Side chains at the interface of a minibinder and a YCII-related protein

The starting design is a 71-residue minibinder with three helices and a C-terminal loop. It lays its third helix against a bacterial YCII-related domain-containing protein, with further contacts from the other helices and the loop.

Target sequence: MFIKLIRQFPVIAMIAFMACSVNAENSINPDYDAKRAVNAGADEYGMKRYVIAFLKRGPNRNRSKEEAKALQSAHMANIGRLAEAGKLVLAGPFLEQGDLRGIYIFDVVSIEEAQALTASDPAIKAGSLIMELKPWYGSAALTEMNDLHKVMSKKRM

Starting binder: GRKPTPEEILERFLEFIAKGDYKYEDLQDEFDKFARENYPELTEEEIDDLNDFFTDFFFALPYNFGFGLRQ

Modelled complex:
Amino acid sequence: MFIKLIRQFPVIAMIAFMACSVNAENSINPDYDAKRAVNAGADEYGMKRYVIAFLKRGPNRNRSKEEAKALQSAHMANIGRLAEAGKLVLAGPFLEQGDLRGIYIFDVVSIEEAQALTASDPAIKAGSLIMELKPWYGSAALTEMNDLHKVMSKKRM
Amino acid sequence: GRKPTPEEILERFLEFIAKGDYKYEDLQDEFDKFARENYPELTEEEIDDLNDFFTDFFFALPYNFGFGLRQ
């Protein structure tokens, strides 16, 4: 049965090839979404460089209630602008007291770019807030964080 | 009971505002009022420290804490 012998040899070679291909593909994530990863600026490990800002208590705390409310509103408008531009991808306060009060994650390529963004913040200009900036290696998924937050927030303020 | 920590007071405030409707620009005043009404044993210095803590908490909130800025 000439056909059976031919099928047996190609089947053995095909199985060896498939086993080799399966081993190579086992190092590759089958759930990988190339378009989403490229759009996020992900490296081959789904990671990217950010700048983390550690928010610290600034020295200037003396304002009237009306001045403080105006400053807080202007600060939030600035943060909103940076988030809409894709520059600010995460923000969150610490729940404990201390001089270290929270973090921002900026999707920017350098400390210098982050410094420029923070220099325009009304709270920094007023001396109410200080930021310590550090280069940070994190998940590229953070670039989608603002959109995910929008669909998880039941309340509007 | 021991005296609540500033962190516990903040957590209770977040639970309190979750039950109502508050404007973002009013949260600092609402926190001061909440702290004074629920913890009358606190000194003025302790209230000032709590308000200072909440001011920085407020600065670190994400822009989308109850506001939709996306079009």
């Amino acid at each position: 049965m000439f056909i059976k012998l031919i099928r047996q040899f190609p089947v053995i070679a095909m199985i060896a090839f498939m086993a080799c291909s399966v081993n190579a593909e086992n190092s590759i994530n089958p759930d990988y979404d190339a378009k989403r990863a490229v759009n996020a600026g992900a490296d081959e490990y789904g990671m990217k460089r950010y700048v983390i800002a550690f928010l610290k208590r600034g020295p200037n705390r003396n304002r009237s209630k009306e001045e403080a409310k105006a400053l807080q509103s202007a600060h939030m408008a600035n943060i909103g602008r940076l988030a809409e531009a894709g520059k600010l991808v995460l923000a969150g306060p610490f729940l404990e007291q201390g001089d270290l009060r929270g973090i921002y994650i900026f999707d920017v390529v350098s400390i210098e770019e982050a410094q420029a963004l923070t220099a325009s913040d009304p709270a920094i200009k007023a001396g109410s807030l200080i930021m310590e900036l550090k280069p940070w290696y994190g998940s590229a998924a953070l670039t989608e964080m603002n959109d995910l937050h929008k669909v998880m927030s039941k309340k509007r303020m | 009971g021991r005296k609540p920590t500033p962190e516990e007071i903040l957590e209770r405030f977040l639970e309190f505002i979750a039950k109502g409707d508050y404007k973002y620009e009013d949260l600092q005043d609402e926190f001061d009022k909440f702290a004074r009404e629920n913890y009358p044993e606190l000194t003025e210095e302790e209230i000032d420290d709590l308000n200072d803590f909440f001011t920085d908490f407020f600065f670190a909130l994400p822009y989308n804490f109850g506001f939709g800025l996306r079009q």

Binder F59 sits among target H75, A123 and L129, while binder F57, A60 and L61 gather around target P93. The binder's D52 and D56 pair with target arginines. All structures here are computed, so every effect on binding is a prediction rather than a measurement. Each mutant is made from, and compared with, the best design so far, called the reference.

Y22L+D56N scores below the starting design. Loop residue Y22 only grazes target M157, whereas D56 in helix 3 forms salt bridges with target R61 and R101. Losing that charge is a plausible cause, but the mutant cannot be placed reliably, and neither mutation is tested alone.

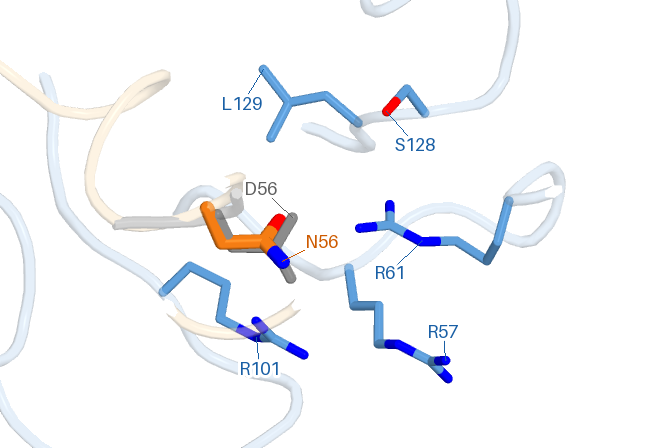
D56N near target R57, R61 and R101, with the old side chain gray, the new one orange and target residues blue. Each close-up shows one of several predicted models, with close polar atoms joined by dashes; some don't hold up in repeat predictions, and the text doesn't count them.

F58L is predicted to strengthen binding greatly, and becomes the reference. Both side chains rest against target Q72 from helix 3. That glutamine now hydrogen-bonds to binder Y24 instead of binder Q28, suggesting that removing the bulky ring lets helix 2 settle differently.

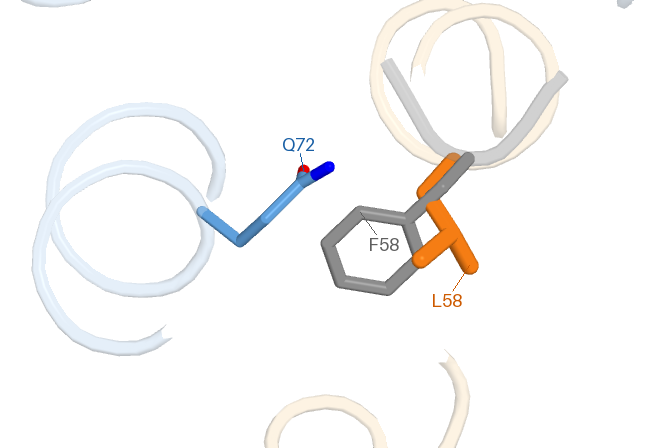
F58L beside target Q72.

With F57L, the modelled interaction gets weaker. Leucine keeps this helix 3 position's contact with target P93, but binder D52 loses contacts with target R57 and R61. An aromatic face often stacks well on proline and may seat the helix better.

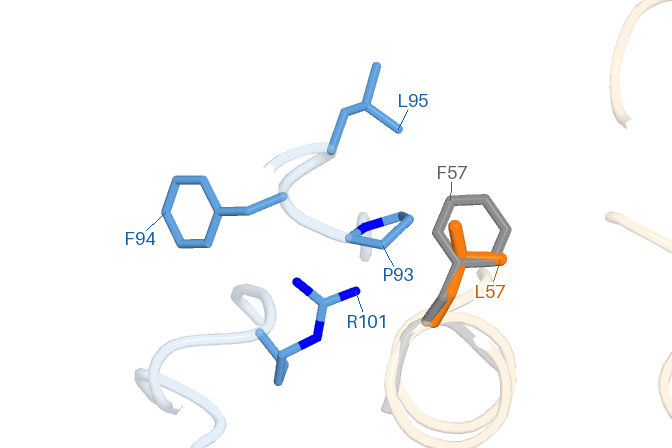
F57L near target P93, F94 and L95.

F53K+P62D is far inferior by the score. In the reference, F53 of helix 3 lies against target E96 and Q97, and loop residue P62 against target A91. Both nonpolar side chains become charged, but no dependable pose shows which change matters more.

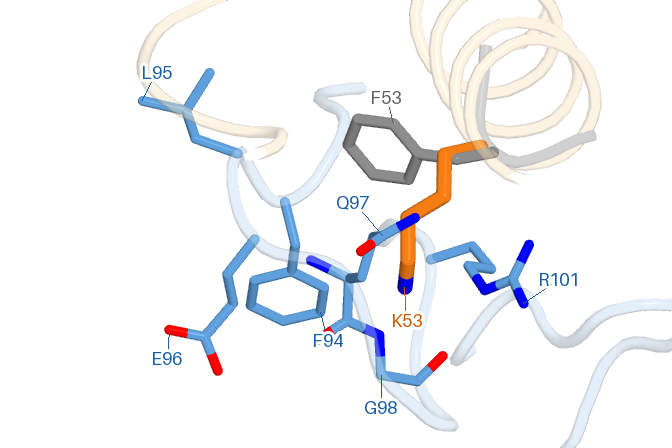
F53K, laid onto the earlier pose, near target L95, E96 and Q97.

Y24F+T55Y is predicted to stabilize the complex, and both mutations are kept. In helix 2, F24 gives up the hydrogen bond to target Q72, stays on target M76 and gains a backbone hydrogen bond with target M157. In helix 3, Y55 trades threonine's contact with target R61 for packing on target A68 and Q72, plus a hydrogen bond to the A68 backbone. That longer reach may help, though the credit belongs to the pair.

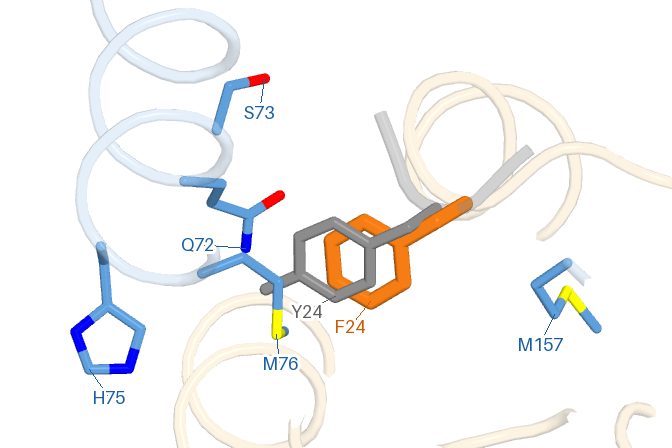
Y24F near target Q72, M76 and M157.

N64S+R70K scores below the new reference. Both positions lie in the C-terminal loop. S64 still hydrogen-bonds to target H149 but loses its backbone bond there, and K70 lacks arginine's steady contact with target R156 and M157. Either loss could loosen the loop.

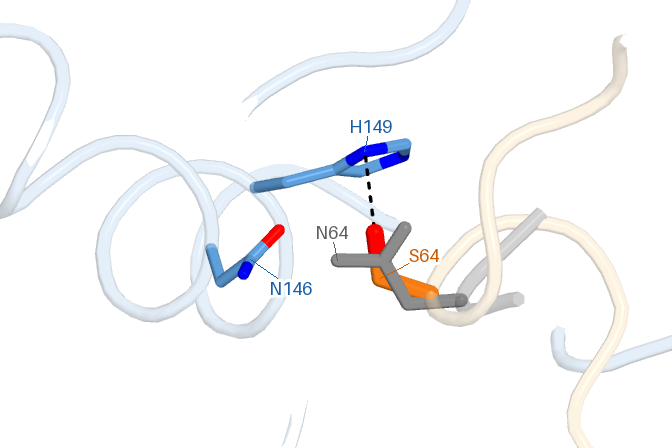
N64S near target N146 and H149.

L27I leaves predicted binding about the same, and the reference stands. This helix 2 position loses its contact with target M157, while binder D21 gains a salt bridge to target K155. Gains and losses around the target's tail may cancel.

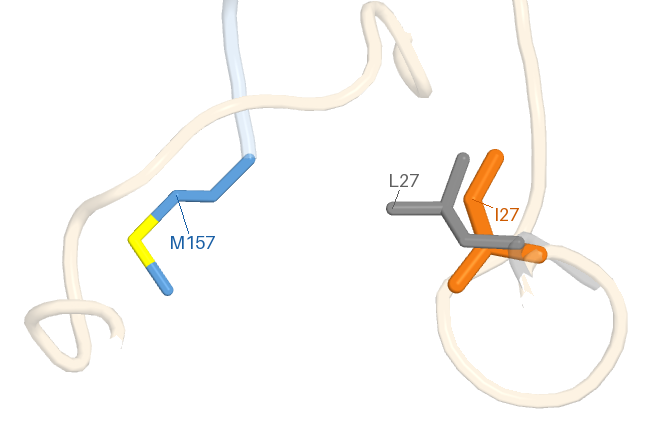
L27I beside target M157.

E7F is predicted to weaken binding sharply. Either side chain touches target L95 from helix 1, so the ring finds no new partner in exchange for the charge. A few distant contacts disappear, but the local ones do not explain so large a drop.

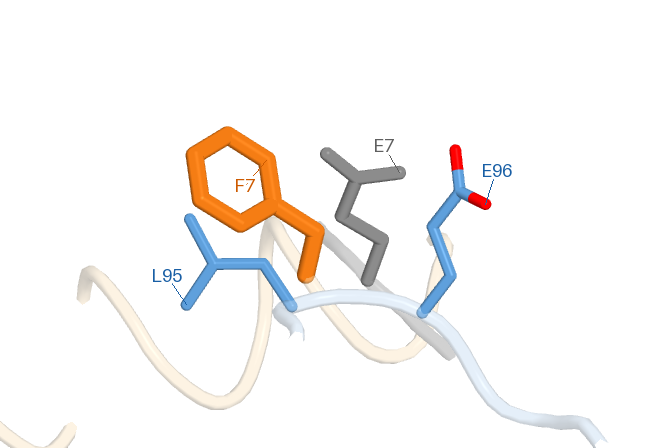
E7F near target L95 and E96.

L58E+L61V is superior by the score and becomes the reference. Where L58 presses on target Q72, E58 only brushes target Q72 and M76. V61, just past helix 3, keeps leucine's contact with target P93. Elsewhere, binder D56 gains a salt bridge to target R57, and binder E7 a hydrogen bond to the backbone of target Q97, so the benefit may be indirect.

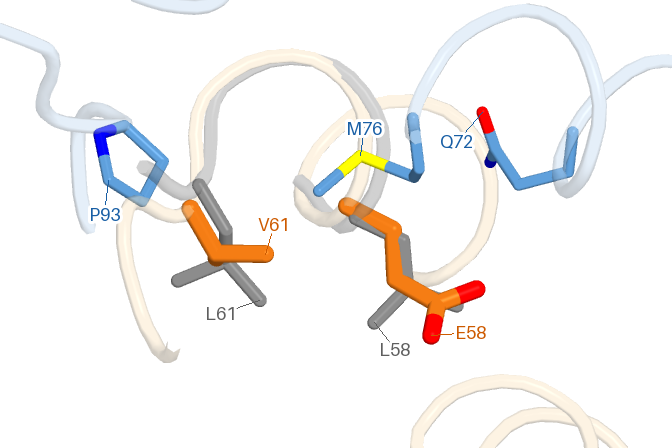
L58E+L61V near target Q72, M76 and P93.

F57V scores far below the reference. Valine still reaches target P93, but binder A60, P62 and F65 lose contacts with target G92, H149 and I79, respectively. Both smaller replacements for F57 thus fare worse, consistent with the ring positioning its neighbours. Valine's low helix propensity may add to the cost.

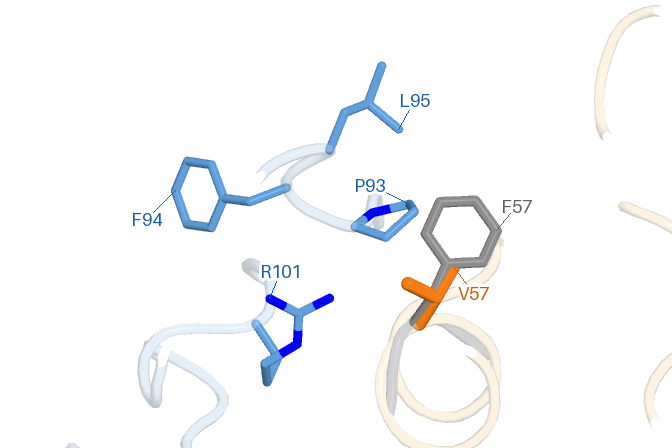
F57V near target P93, F94 and L95.

F53R+A60L is predicted to destabilize the complex. R53 exchanges packing on target E96 for a hydrogen bond to its backbone. At the end of helix 3, L60 keeps alanine's backbone bond with target G92 and reaches further across the target strands, to L55 and R101 through Y104. Neighbouring binder F59, however, loses contacts with target H75 and A123.

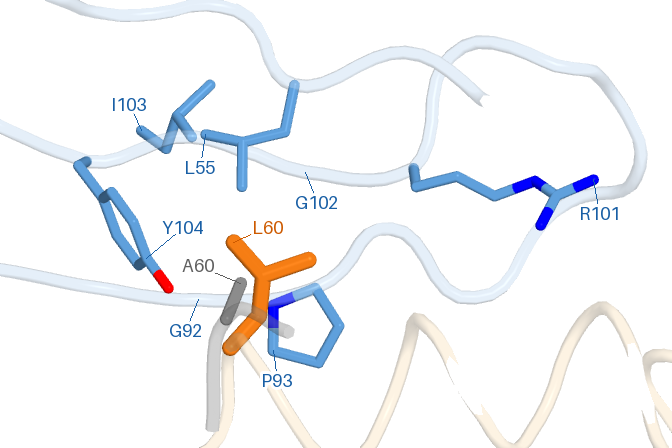
A60L among target L55, G92, P93 and Y104.

The modelled interaction gets much weaker with Y55H. Histidine still lies against target A68 and Q72, but hydrogen-bonds to target R63 instead of the A68 backbone. Binder F24 and D56 also lose contacts. Tyrosine's length and hydroxyl seem better matched to this target helix.

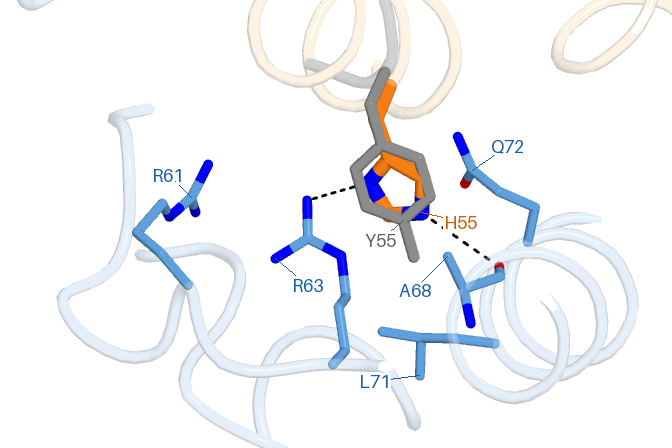
Y55H near target R63, A68 and Q72.

L27Q+F59I is predicted to weaken binding greatly. In the reference, L27 touches target M157, and F59 fills the space among target Q72, H75, A123 and L129. Isoleucine probably fills it less well, but the mutant has no trustworthy pose, and the polar Q27 may share the blame.

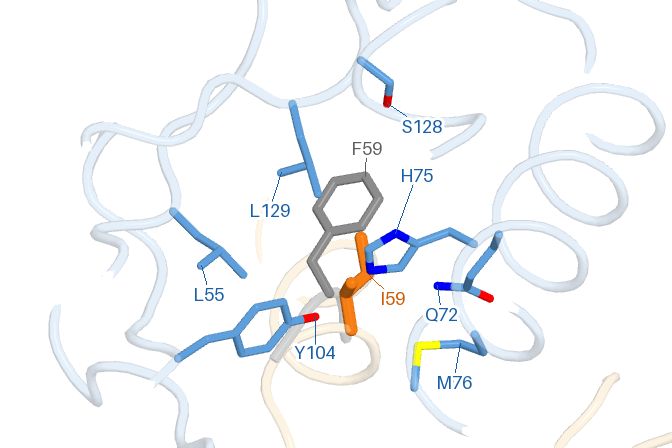
F59I near target Q72, H75, Y104 and L129.

Y55T+R70K is markedly inferior by the score. T55 loses tyrosine's hold on target A68 and scarcely meets target Q72. K70 leaves target R156 and only skims target E84 and K150. The result fits a preference for tyrosine at binder position 55, although R70K may contribute.

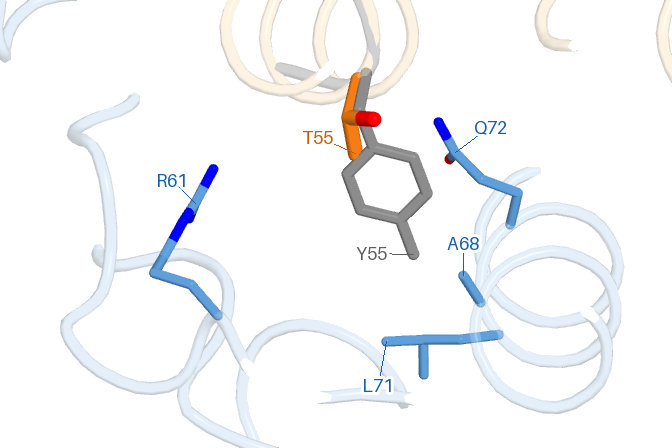
Y55T near target A68 and Q72.

F53R alone scores far below the reference. Arginine hydrogen-bonds to the backbone of target Q97 but no longer lies against target E96, and binder E7 loses its own bond to that backbone. This target loop appears to prefer a flat ring. The milder drop for F53R+A60L suggests that A60L partly compensates, at least alongside R53.

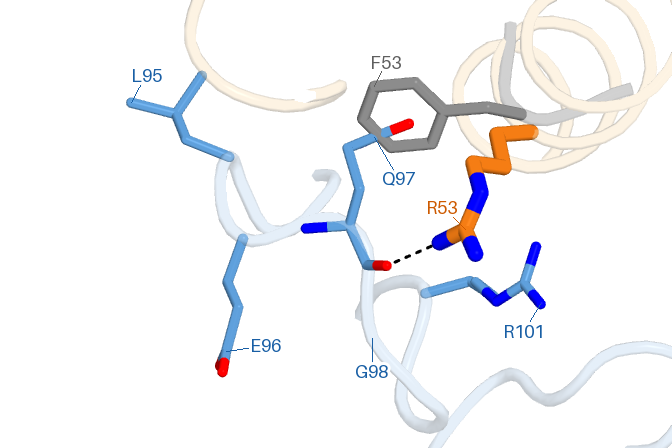
F53R near target L95, E96 and Q97.

E58L is predicted to destabilize the complex substantially. Leucine restores packing on target Q72, yet binder E7 loses its contacts with target E96 and Q97, and binder F24 leaves target M157. Because V61 stays, this reversal isolates the value of glutamate. Leucine outranks phenylalanine and glutamate outranks leucine, so the position seems to gain nothing from hydrophobic bulk.

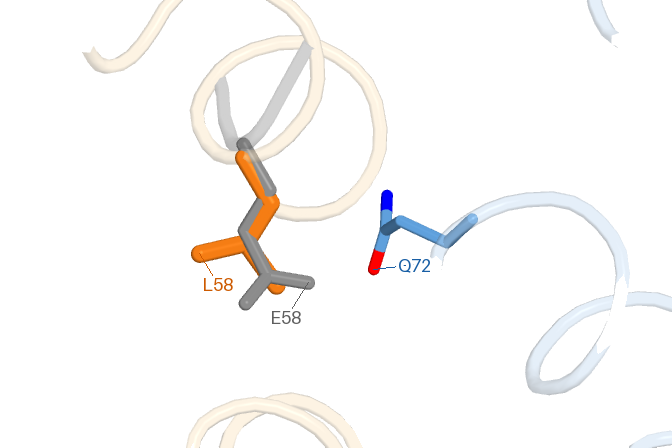
E58L beside target Q72.

With P62N+F65S, the modelled interaction gets far weaker. Binder position 62 moves from target A91 to target M157. F65 nestles among target I79, A83, L88, A91 and N146, whereas S65 hardly reaches even N146, and the whole pose shifts. Lost loop rigidity and lost hydrophobic burial are both plausible causes.

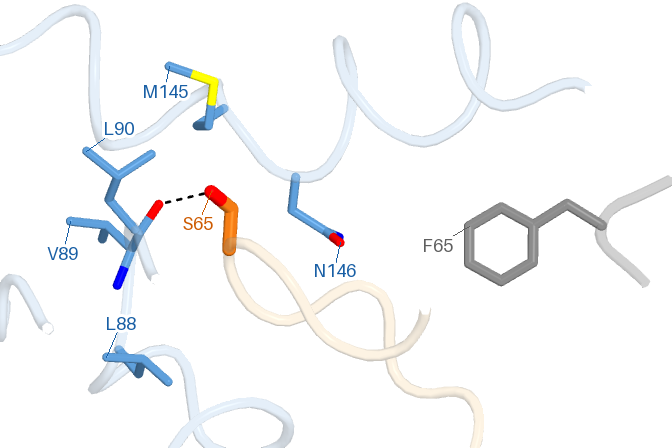
F65S near target L88 and N146, with the old binder laid onto the new pose.

P6Q+F65Y is far inferior by the score. In helix 1, Q6 keeps proline's contact with target Q97 and adds a hydrogen bond. Y65 leaves target I79, A83 and L88 and lies against target L90, A91 and H149. Its hydroxyl may suit the nonpolar patch poorly, but the two mutations are not separated.

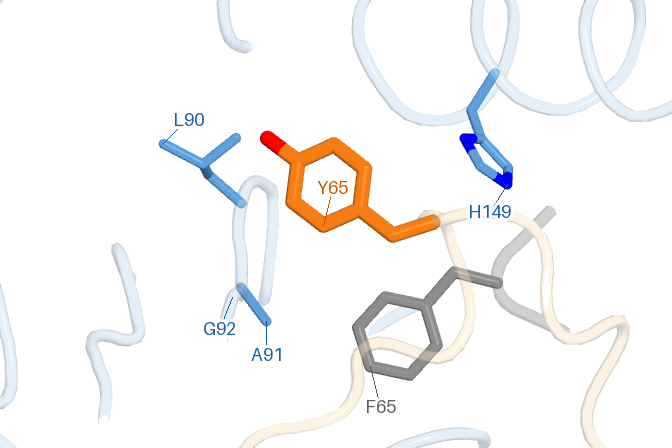
F65Y near target L90, A91 and H149, with the old binder laid onto the new pose.

The best design overall is the reference established by L58E+L61V. It differs from the start by Y24F+T55Y+F58E+L61V, scores far above it, and has a confidently predicted interface.

Final binder: GRKPTPEEILERFLEFIAKGDYKFEDLQDEFDKFARENYPELTEEEIDDLNDFFYDFEFAVPYNFGFGLRQ

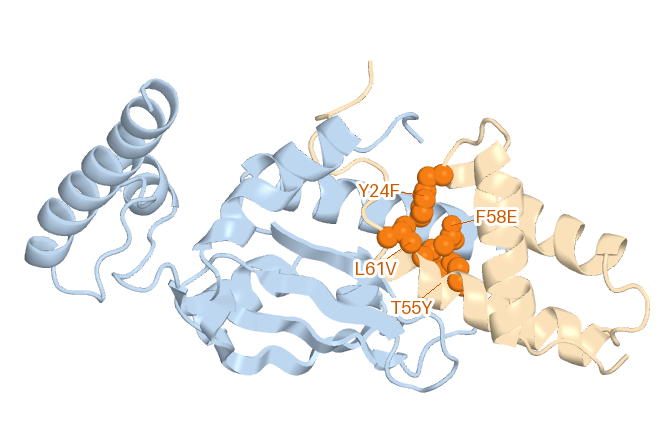
The final complex, with the target pale blue, the binder pale orange and side chains that differ from the start as orange spheres.

Against this target, the predictions favor an aromatic third helix: F53 on target E96 and Q97, Y55 reaching target A68, F57 on target P93, and F59 between target H75 and L129. They favor acidic side chains at binder positions 7 and 58, and the best model pairs binder D52 and D56 with target R57 and R61. Around that core, binder F24 covers target M76, P62 and F65 supply nonpolar contacts near target A91, and N64 and R70 meet the target's tail. The evidence is most direct for binder positions 7, 53, 55, 57 and 58, while the rest depends on paired mutations or contacts alone.

The predictions argue against shrinking the binder's rings at 55 and 57, placing positive charge at 53, or putting hydrophobic side chains at 7 and 58. Less certainly, they disfavor neutralizing D56, replacing F59, or making P62 and F65 more polar.